# A nanobody against the helices and loops of ribonuclease VapC

A phenylalanine on one of the target's helices marked this site on ribonuclease VapC from Actinomycetes. Around it lay aliphatic side chains, an arginine, a glutamine and proline-bearing loops. Every structure and outcome described here was predicted by computation, and none was measured in an assay.

Target sequence: MRLHDVNVLIYAHRPESQGHEAYRQLIADDISSEQSYAVSDVVINGFLRIATDRRIYRTPTPLSLALAFAEQMRHQPTAVTVAPGPRHWSIVTRLCHEIGATGRDFPDVFLAALAIEHGCEFVTADKGFKRFRGLKVAEV

Starting nanobody (VHH): QVQLVESGGGLVQAEGSLRLSCLVSGDLLFAIYLGWYRQAPGKQREFVARIYFYGDIDYADSVRGRFTISKDNSKKTLYLQMGSLQPEDTAVYYCRLELVKAYWGQGTQVTVSS

Predicted complex (target, then binder):
């Protein structure tokens, strides 16, 4: 079961992104598959923030379009909502100690721990996620 | 649920013109882009034109300068104005809406006679 990072959703969403067509196809295939995929509201929240940000985009995604995209990701028959469970904090603590986490690492540790807890393969454009022991990182 | 219904196809002589329409149903017309594709007998479906939510437009090289894509948001309609039609433009023309999933219409036949 795959969990997609914010950057993958953004690159699939914004046609001007480097590698857009590959990310678009990956997401379209994963949400249309008979196999389950994971959806995290933390990832969806990050997507909405970036897609609508005027500091990032000259023409930000209109709110209604960003919400429509997010809704289609969240509400496929094979979508499985994942959230921090009983083991998430202990996995966060372990990863923090293993990498010597500081500042900007913590959002990444949170997502890595989420994927580990739920047995997800993590799909990301950020090769830095390979540093997390026990995380399965998909090549894009 | 999004549904797309094409119309305006038909038989036309070479150098003629046609205007295709695609009515987009549902409560919400929101798309990353709206586009036209075509499929000639025995060939793969190919891109023709698309218009992005931010206003940029792409055309296939084979139709640039002859075809014009436009939309009317109040009518929930995508258009393809086809001019200087040639027999090679003979195909079924499909409307496409891109979000996370793509939505396709059933197609409208365009036949260009020499």
């Amino acid at each position: 079961m795959r969990l997609h990072d914010v950057n993958v959703l953004i690159y699939a969403h914004r046609p001007e992104s480097q590698g857009h067509e590959a990310y678009r196809q990956l997401i379209a295939d994963d949400i249309s598959s008979e196999q389950s995929y994971a959806v995290s509201d933390v990832v969806i929240n990050g997507f909405l923030r970036i897609a609508t940000d005027r500091r990032i985009y000259r023409t930000p995604t209109p709110l209604s379009l960003a919400l429509a995209f997010a809704e289609q990701m969240r509400h496929q028959p094979t979508a499985v909502t994942v959230a921090p469970g009983p083991r998430h904090w202990s996995i966060v603590t372990r990863l923090c100690h293993e990498i010597g986490a500081t500042g900007r690492d913590f959002p990444d540790v949170f997502l890595a721990a989420l994927a580990i807890e739920h047995g997800c393969e993590f799909v990301t454009a950020d090769k830095g996620f390979k540093r997390f022991r026990g995380l399965k990182v998909a090549e894009v | 649920q999004v549904q797309l219904v094409e119309s305006g196809g038909g038989l036309v002589q070479a150098e003629g013109s046609l205007r295709l329409s695609c009515l987009v149903s549902g409560d919400l017309l929101f798309a990353i882009y709206l586009g036209w594709y075509r499929q000639a007998p025995g060939k793969q479906r190919e891109f023709v034109a698309r218009i992005y939510f931010y206003g940029d437009i792409d055309y296939a090289d084979s139709v640039r300068g002859r075809f014009t894509i436009s939309k009317d948001n109040s009518k929930k309609t995508l258009y393809l104005q086809m001019g200087s039609l040639q027999p090679e433009d003979t195909a079924v023309y499909y409307c496409r809406l891109e979000l996370v999933k793509a939505y396709w219409g059933q197609g409208t036949q365009v036949t260009v006679s020499s």

Residues are numbered sequentially along each chain, not by an antibody scheme, and all mutations were in the binder. At the start, L99 and V100 of its CDR3 rested on that phenylalanine, target F69, while E98 formed a salt bridge with target R24. In CDR1, F30 and I32 met target L65. In CDR2, Y52, F53 and Y54 covered the target loops around P15 and P62.

## The aromatic rim of CDR1 and CDR2, and the tip of CDR3

In round 1, F30W+F53E+E98D+L99F made predicted affinity fall steeply. Binder F30 and F53 had shared target L65, L99 had lain against target A68, F69 and Q72, and E98 had supplied the salt bridge. The variant could not be placed reliably, so its new contacts were unknown.

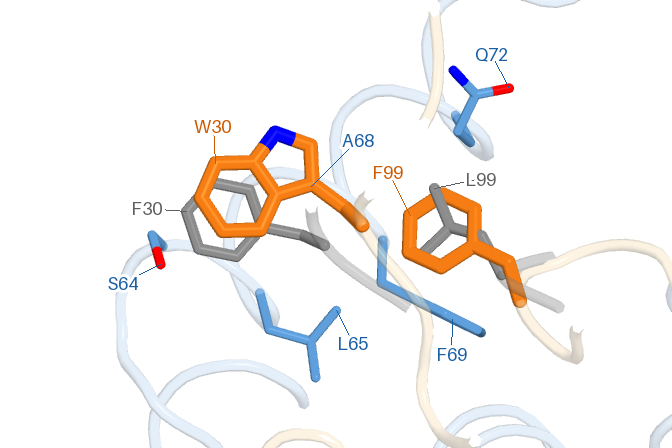
L99F and F30W near target S64, L65, A68, F69 and Q72, with old side chains in gray, new ones in orange and target residues in blue. These views use one predicted model apiece and draw its polar contacts as dashes; only those that persist from model to model count as bonds in the text.

Round 2, F30Y+I32W+F53M+V100Q, came out far behind in the prediction and gave no dependable pose. Binder V100 had sat among target I31, F69, Q72 and M73, a mostly oily setting that probably suited an amide poorly. Tryptophan may also have crowded the space that binder I32 had filled by target H13 and P15.

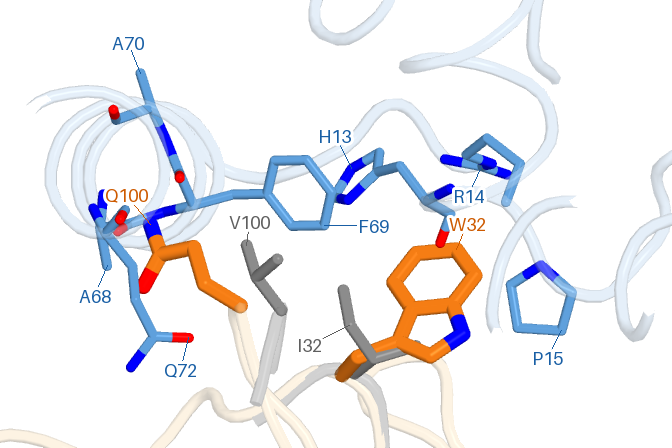
V100Q and I32W with target H13, P15, F69 and Q72.

L28I, in round 3, was predicted to be harmless but brought no gain, and it was not kept. Binder L28 had only grazed target A68, and isoleucine found no lasting partner. Binder Y54 also slipped off target P15 at no evident cost.

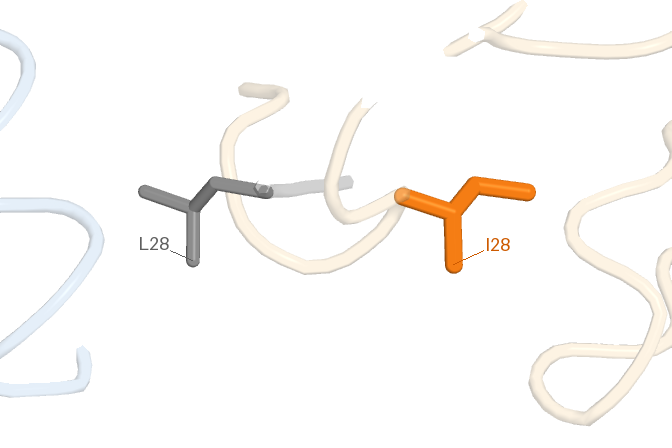
L28I, with no target residue near enough to be drawn.

Round 4 combined A31V+F53Q+E98W+K101S for a large predicted loss. Binder A31 had hardly reached the target, but the other mutations removed the ring against target P62, the acid paired with target R24 and the lysine hydrogen-bonded to target Q76. No trustworthy pose emerged, and the causes could not be separated.

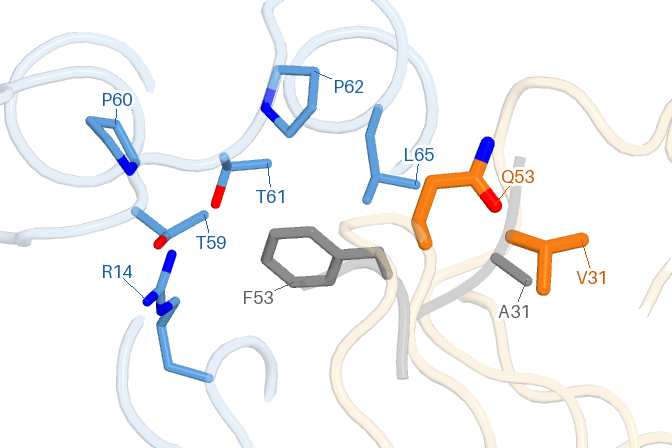
F53Q and A31V beside target R14, T59 to P62 and L65.

In round 5, F53L alone was predicted to be very harmful. Binder F53 had lain across target T61, P62 and L65, and with leucine the complex was no longer modelled with confidence. Hydrophobicity alone seemed insufficient here, perhaps because a flat aromatic face covers a proline better than a branched chain does.

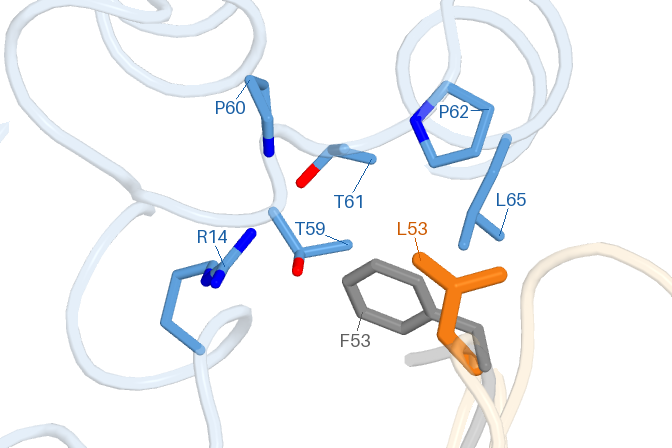
F53L with target R14, T61, P62 and L65.

With I32V+Y52H+F53E in round 6, predicted affinity dropped sharply. Binder I32 and Y52, both previously against target P15, became smaller, and an acid replaced the ring at position 53. The pose was unresolved, though round 5 suggested that losing that ring could have been enough.

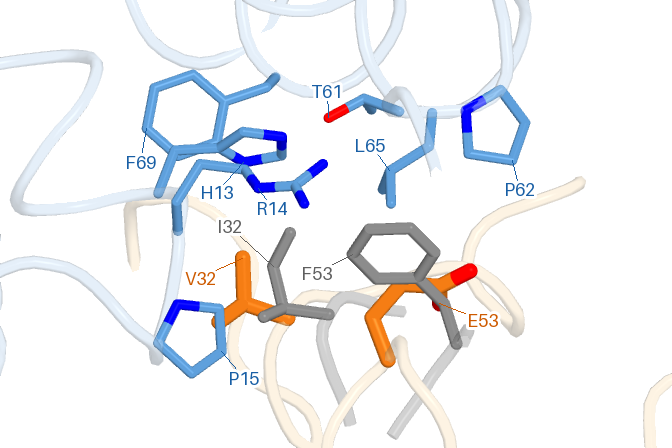
F53E and I32V among target H13, P15, P62 and L65.

Round 7, L28F+F30A+Y52I+L99Y, finished far behind the running best in the prediction. It removed the binder rings that had covered target S64, L65 and P15, and put a larger, more polar side chain where L99 had met target F69. Without a credible pose, no single cause stood out.

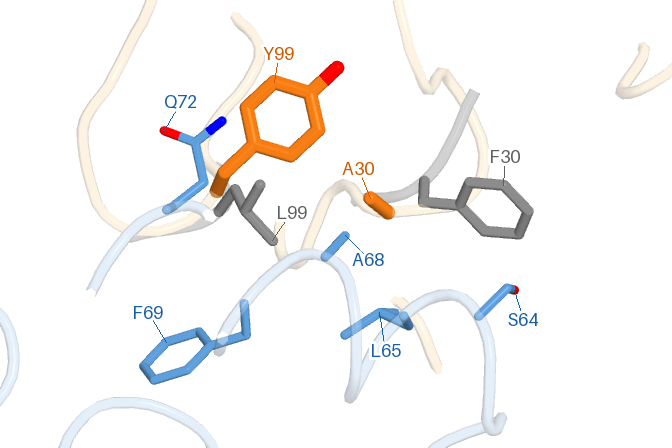
L99Y and F30A along target S64, L65, A68, F69 and Q72.

F53S+Y54N+R96G brought a heavy predicted loss in round 8. Binder R96 had stood near the like charge of target R24, but any relief from removing it went unseen. The variant had no settled placement, plausibly because small polar groups replaced the rings that had covered target P15, T59 and P62.

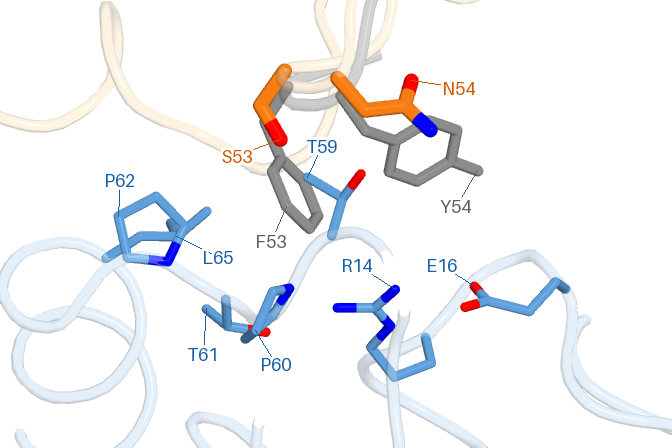
F53S and Y54N facing target R14, E16, T59 to P62 and L65.

In round 9, F30Y+I32R+R96N lowered predicted affinity. Binder Y30 kept the old contacts and added target A68, while N96 made no steady contact. Binder R32 stayed on target H13, reached F69 and hydrogen-bonded to the A12 backbone, but gave up target P15 and L65. The new bond may not have repaid the cost of bringing a charge against nonpolar surface. The starting design remained the running best.

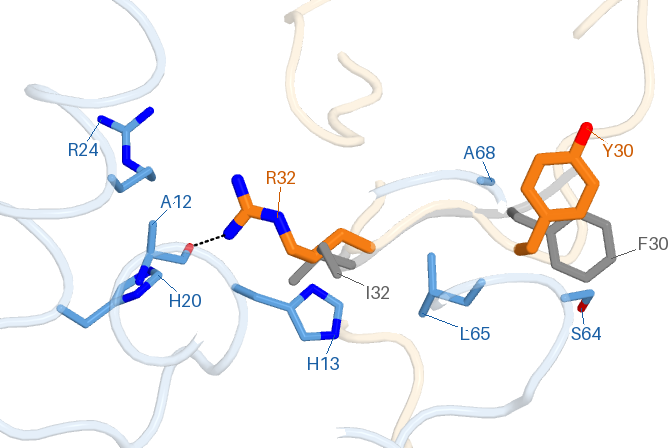
I32R and F30Y with target A12, H13, R24, S64, L65 and A68.

## CDR3 and the pocket beside target F69

Round 10, F30E+E98Q+V100F+K101L, came out ahead in the prediction and became the running best. Like valine, binder F100 touched target F69 and M73, but it left I31 and reached further in, to target L9, A12, H13 and I27. Its backbone kept the hydrogen bond to target Q72 and added one to R24. Binder L101 lost lysine's bond to target Q76 and picked up A28.

Binder E30 and Q98 only brushed the target, so the salt bridge was gone. Binder Y103 also lost its bond to target Q72, and I32 shifted from target L65 to F69. Better burial of CDR3 may have outweighed the losses, although no mutation was isolated.

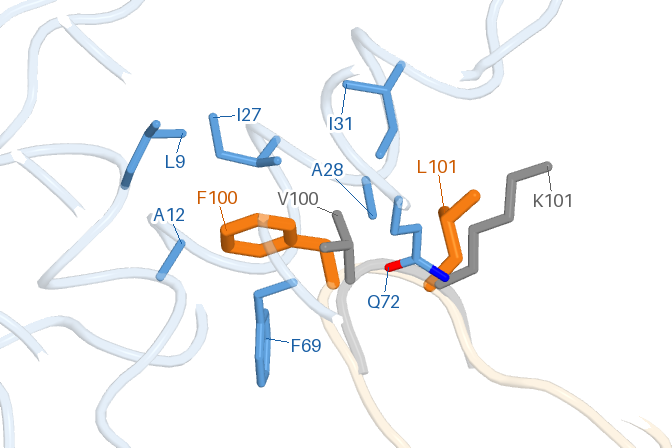
V100F and K101L with target L9, A12, I27, A28, I31, F69 and Q72.

In round 11, L28S+F53S+F100W left predicted affinity about level and was not carried forward. Binder W100 added target I31 and F47 and a hydrogen bond to the F69 backbone, but lost the bond to target R24. Meanwhile S28 left target A68, S53 held nothing, and binder I32, Y52 and Y54 lost contacts with the target loops. A fuller pocket may have offset a looser rim, so a ring at position 53 was not indispensable in every background.

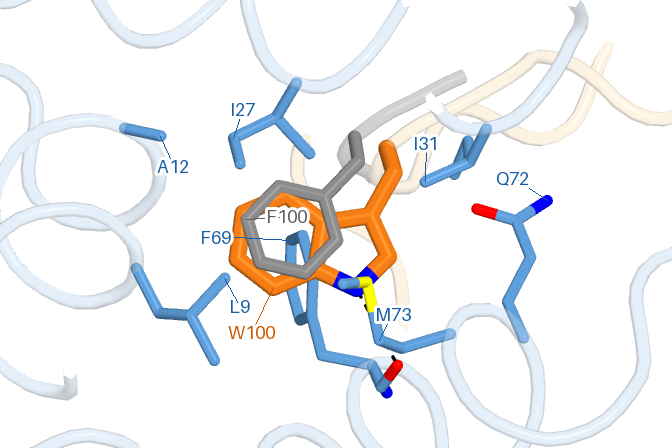
F100W among target L9, A12, I27, I31, F69, Q72 and M73.

## The rim around target P62 and L65

Round 12 made the single mutation F53W, and predicted affinity rose. Binder W53 retained target T61, P62 and L65 and extended to R14 and T59, while binder Y54 let go of T59. The broader indole appeared to span the two target loops better than a phenyl ring. W53 joined the running best.

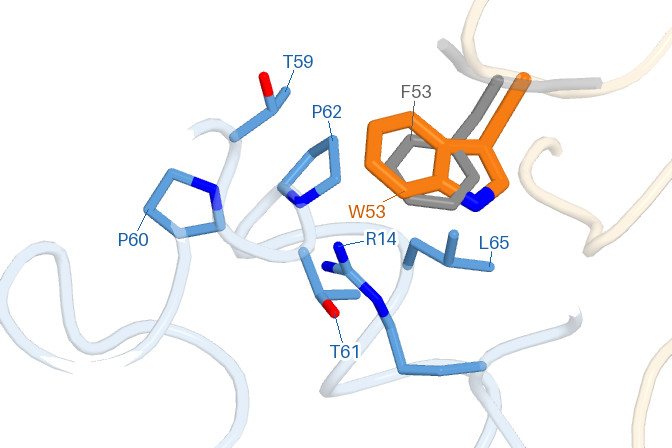
F53W beside target R14, T59 to P62 and L65.

L28F+E30D+Y54E+Y103N, in round 13, was predicted to be strongly harmful. In the running best, binder E30 had settled against target S64 and L65, with a hydrogen bond to S64. The shorter aspartate lost these contacts and merely skimmed target P62, while binder F28 spread from target A68 onto S64 and L65. Binder positions 54 and 103 were marginal before and after. The CDR1 rearrangement was a possible cause, but the contacts did not readily explain so large a loss.

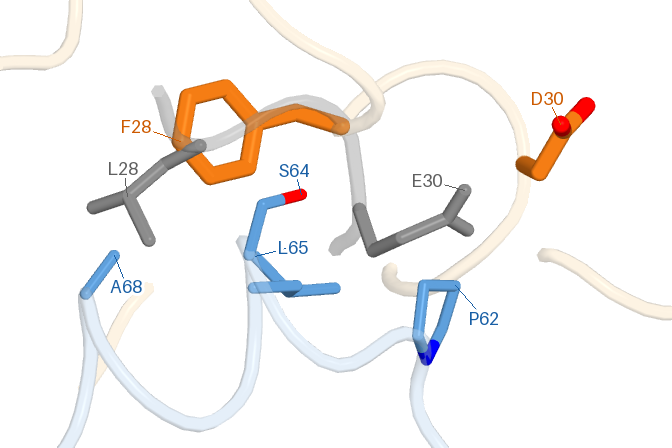
E30D and L28F near target P62, S64, L65 and A68.

## Binder positions 100 and 53 and their surroundings

In round 14, F100K sent predicted affinity far down. Binder F100 had been enclosed by target L9, A12, H13, I27 and F69, and the lysine variant had no reliable pose. Burying a charge in this largely nonpolar pocket was probably too costly.

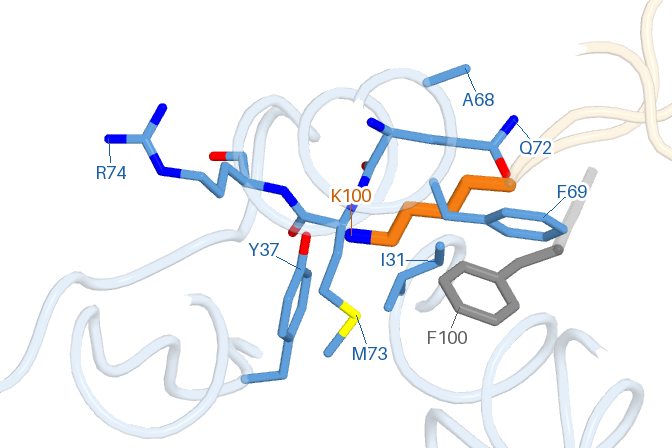
F100K with target I31, Y37, F69, Q72 and M73.

Round 15, L28F+L99Y+F100S+L101G, gave a large predicted loss. Binder residues 99 to 101 had formed a hydrophobic stretch against target I27, A28, I31, A68 and F69. Serine and glycine removed much of that surface, which may be why the variant could not be positioned with confidence.

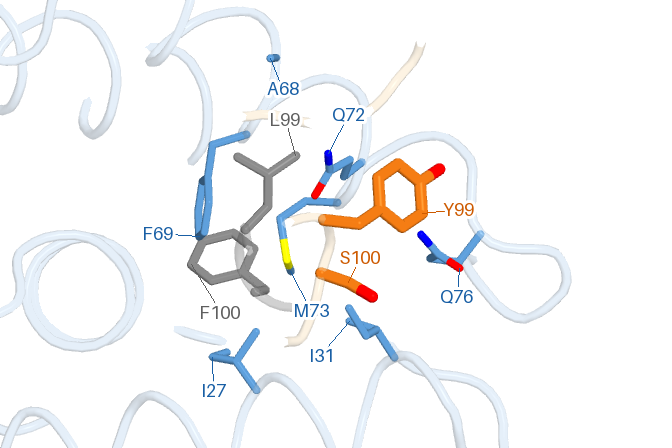
F100S and L99Y near target I27, I31, A68, F69 and Q72.

W53L came out behind in the prediction in round 16. Tryptophan had stretched from target R14 to L65, whereas leucine made no persistent contact. Binder E30 slid from target S64 and L65 to P62, and new hydrogen bonds from binder D27 to target S64 and binder Y33 to target H20 did not compensate. As in round 5, leucine seemed a poor substitute for a ring.

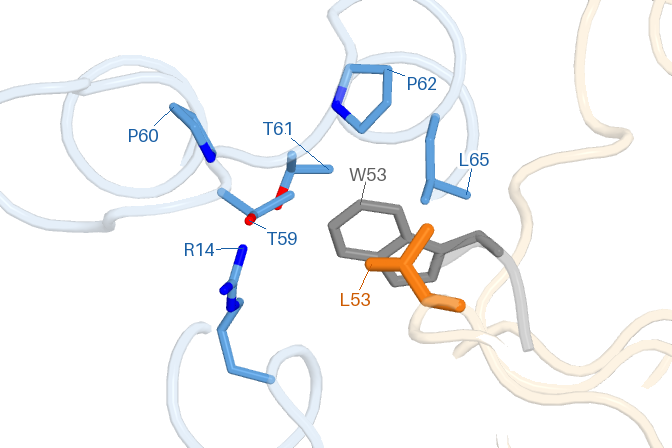
W53L facing target R14, T59 to P62 and L65.

In round 17, L28I+A31P+Q98L+F100I made predicted affinity fall. Binder I100 kept its backbone bonds but exchanged target L9, A12 and H13 for A28, I31, Q72 and M73. Binder L98 pressed closer to target R24, I28 lost target A68, and P31 stayed at the fringe of target L65. Isoleucine's branching near the backbone, proline's rigidity or the loss of a polar group beside the arginine could each have contributed.

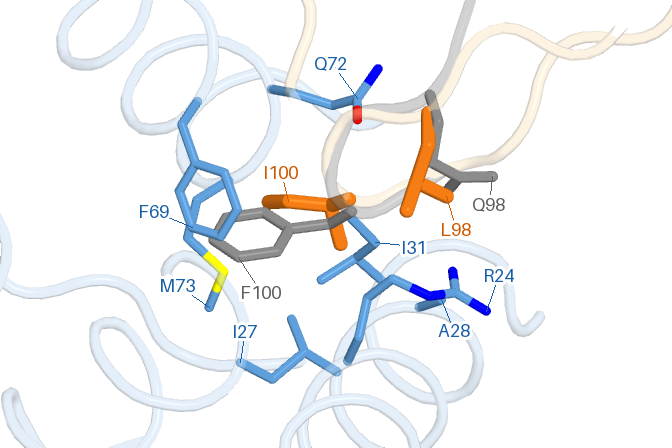
F100I and Q98L with target R24, I27, A28, I31, F69 and M73.

Round 18, L29I+D58Y+F100L, produced a predicted gain and became the running best. Binder L100 kept the backbone bonds to target R24 and Q72 and nestled against I27, I31, F69, Q72 and M73, without reaching target L9, A12 or H13. Binder positions 29 and 58 had no stable contact before or after. Elsewhere, binder E30 gained target A68, I32 regained target L65, and L101 lost target S32. Filling the depths of the pocket was evidently optional. Leucine's contacts resembled those of isoleucine in round 17, however, so they did not explain the opposite outcomes, and the credit belonged to the combination.

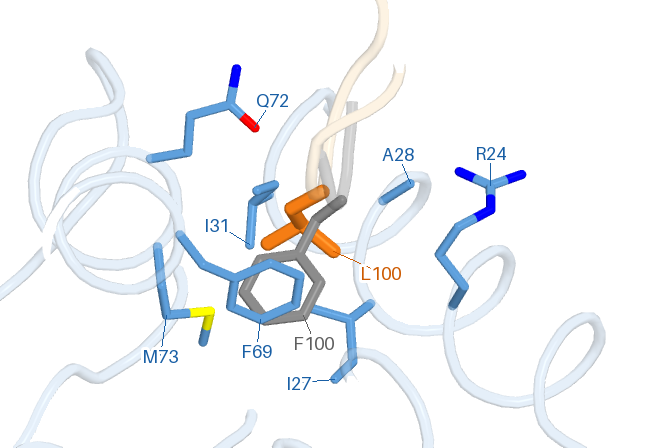
F100L among target R24, I27, A28, I31, F69, Q72 and M73.

## The whole interface

The round 18 design was the best overall, carrying L29I+F30E+F53W+D58Y+E98Q+V100L+K101L relative to the start. It came out far ahead of the starting nanobody in the prediction, and its interface was modelled with moderate confidence.

Final sequence: QVQLVESGGGLVQAEGSLRLSCLVSGDLIEAIYLGWYRQAPGKQREFVARIYWYGDIYYADSVRGRFTISKDNSKKTLYLQMGSLQPEDTAVYYCRLQLLLAYWGQGTQVTVSS

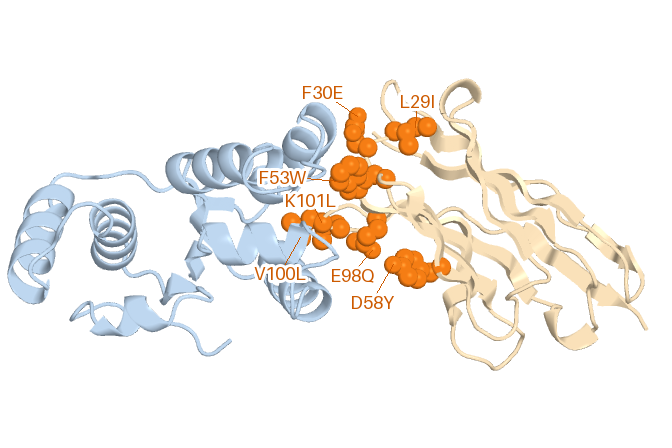
The final complex, with the target in pale blue, the binder in pale orange and side chains that differ from the start as orange spheres.

The predictions favored a hydrophobic CDR3 tip against target I27, I31, F69 and M73, held by backbone hydrogen bonds to target R24 and Q72. Leucines at binder positions 99 to 101 served this role. Position 100 also accommodated phenylalanine or tryptophan in the combinations tried.

At binder position 53, the predictions favored a broad aromatic side chain over target T61, P62 and L65, with single mutations placing tryptophan above phenylalanine and both above leucine. The evidence for CDR1 was less direct, but the best design kept a compact hydrophobe at position 32 against target P15 and L65, and a glutamate at position 30 that reached target S64. The salt bridge to target R24 was dispensable.

The clearest things to avoid, by prediction, were lysine at binder position 100 and leucine at 53. Combinations that put glutamine or serine at 100, an aromatic ring at 99 or a replacement for I32 also fell behind, although those mutations were never tested alone.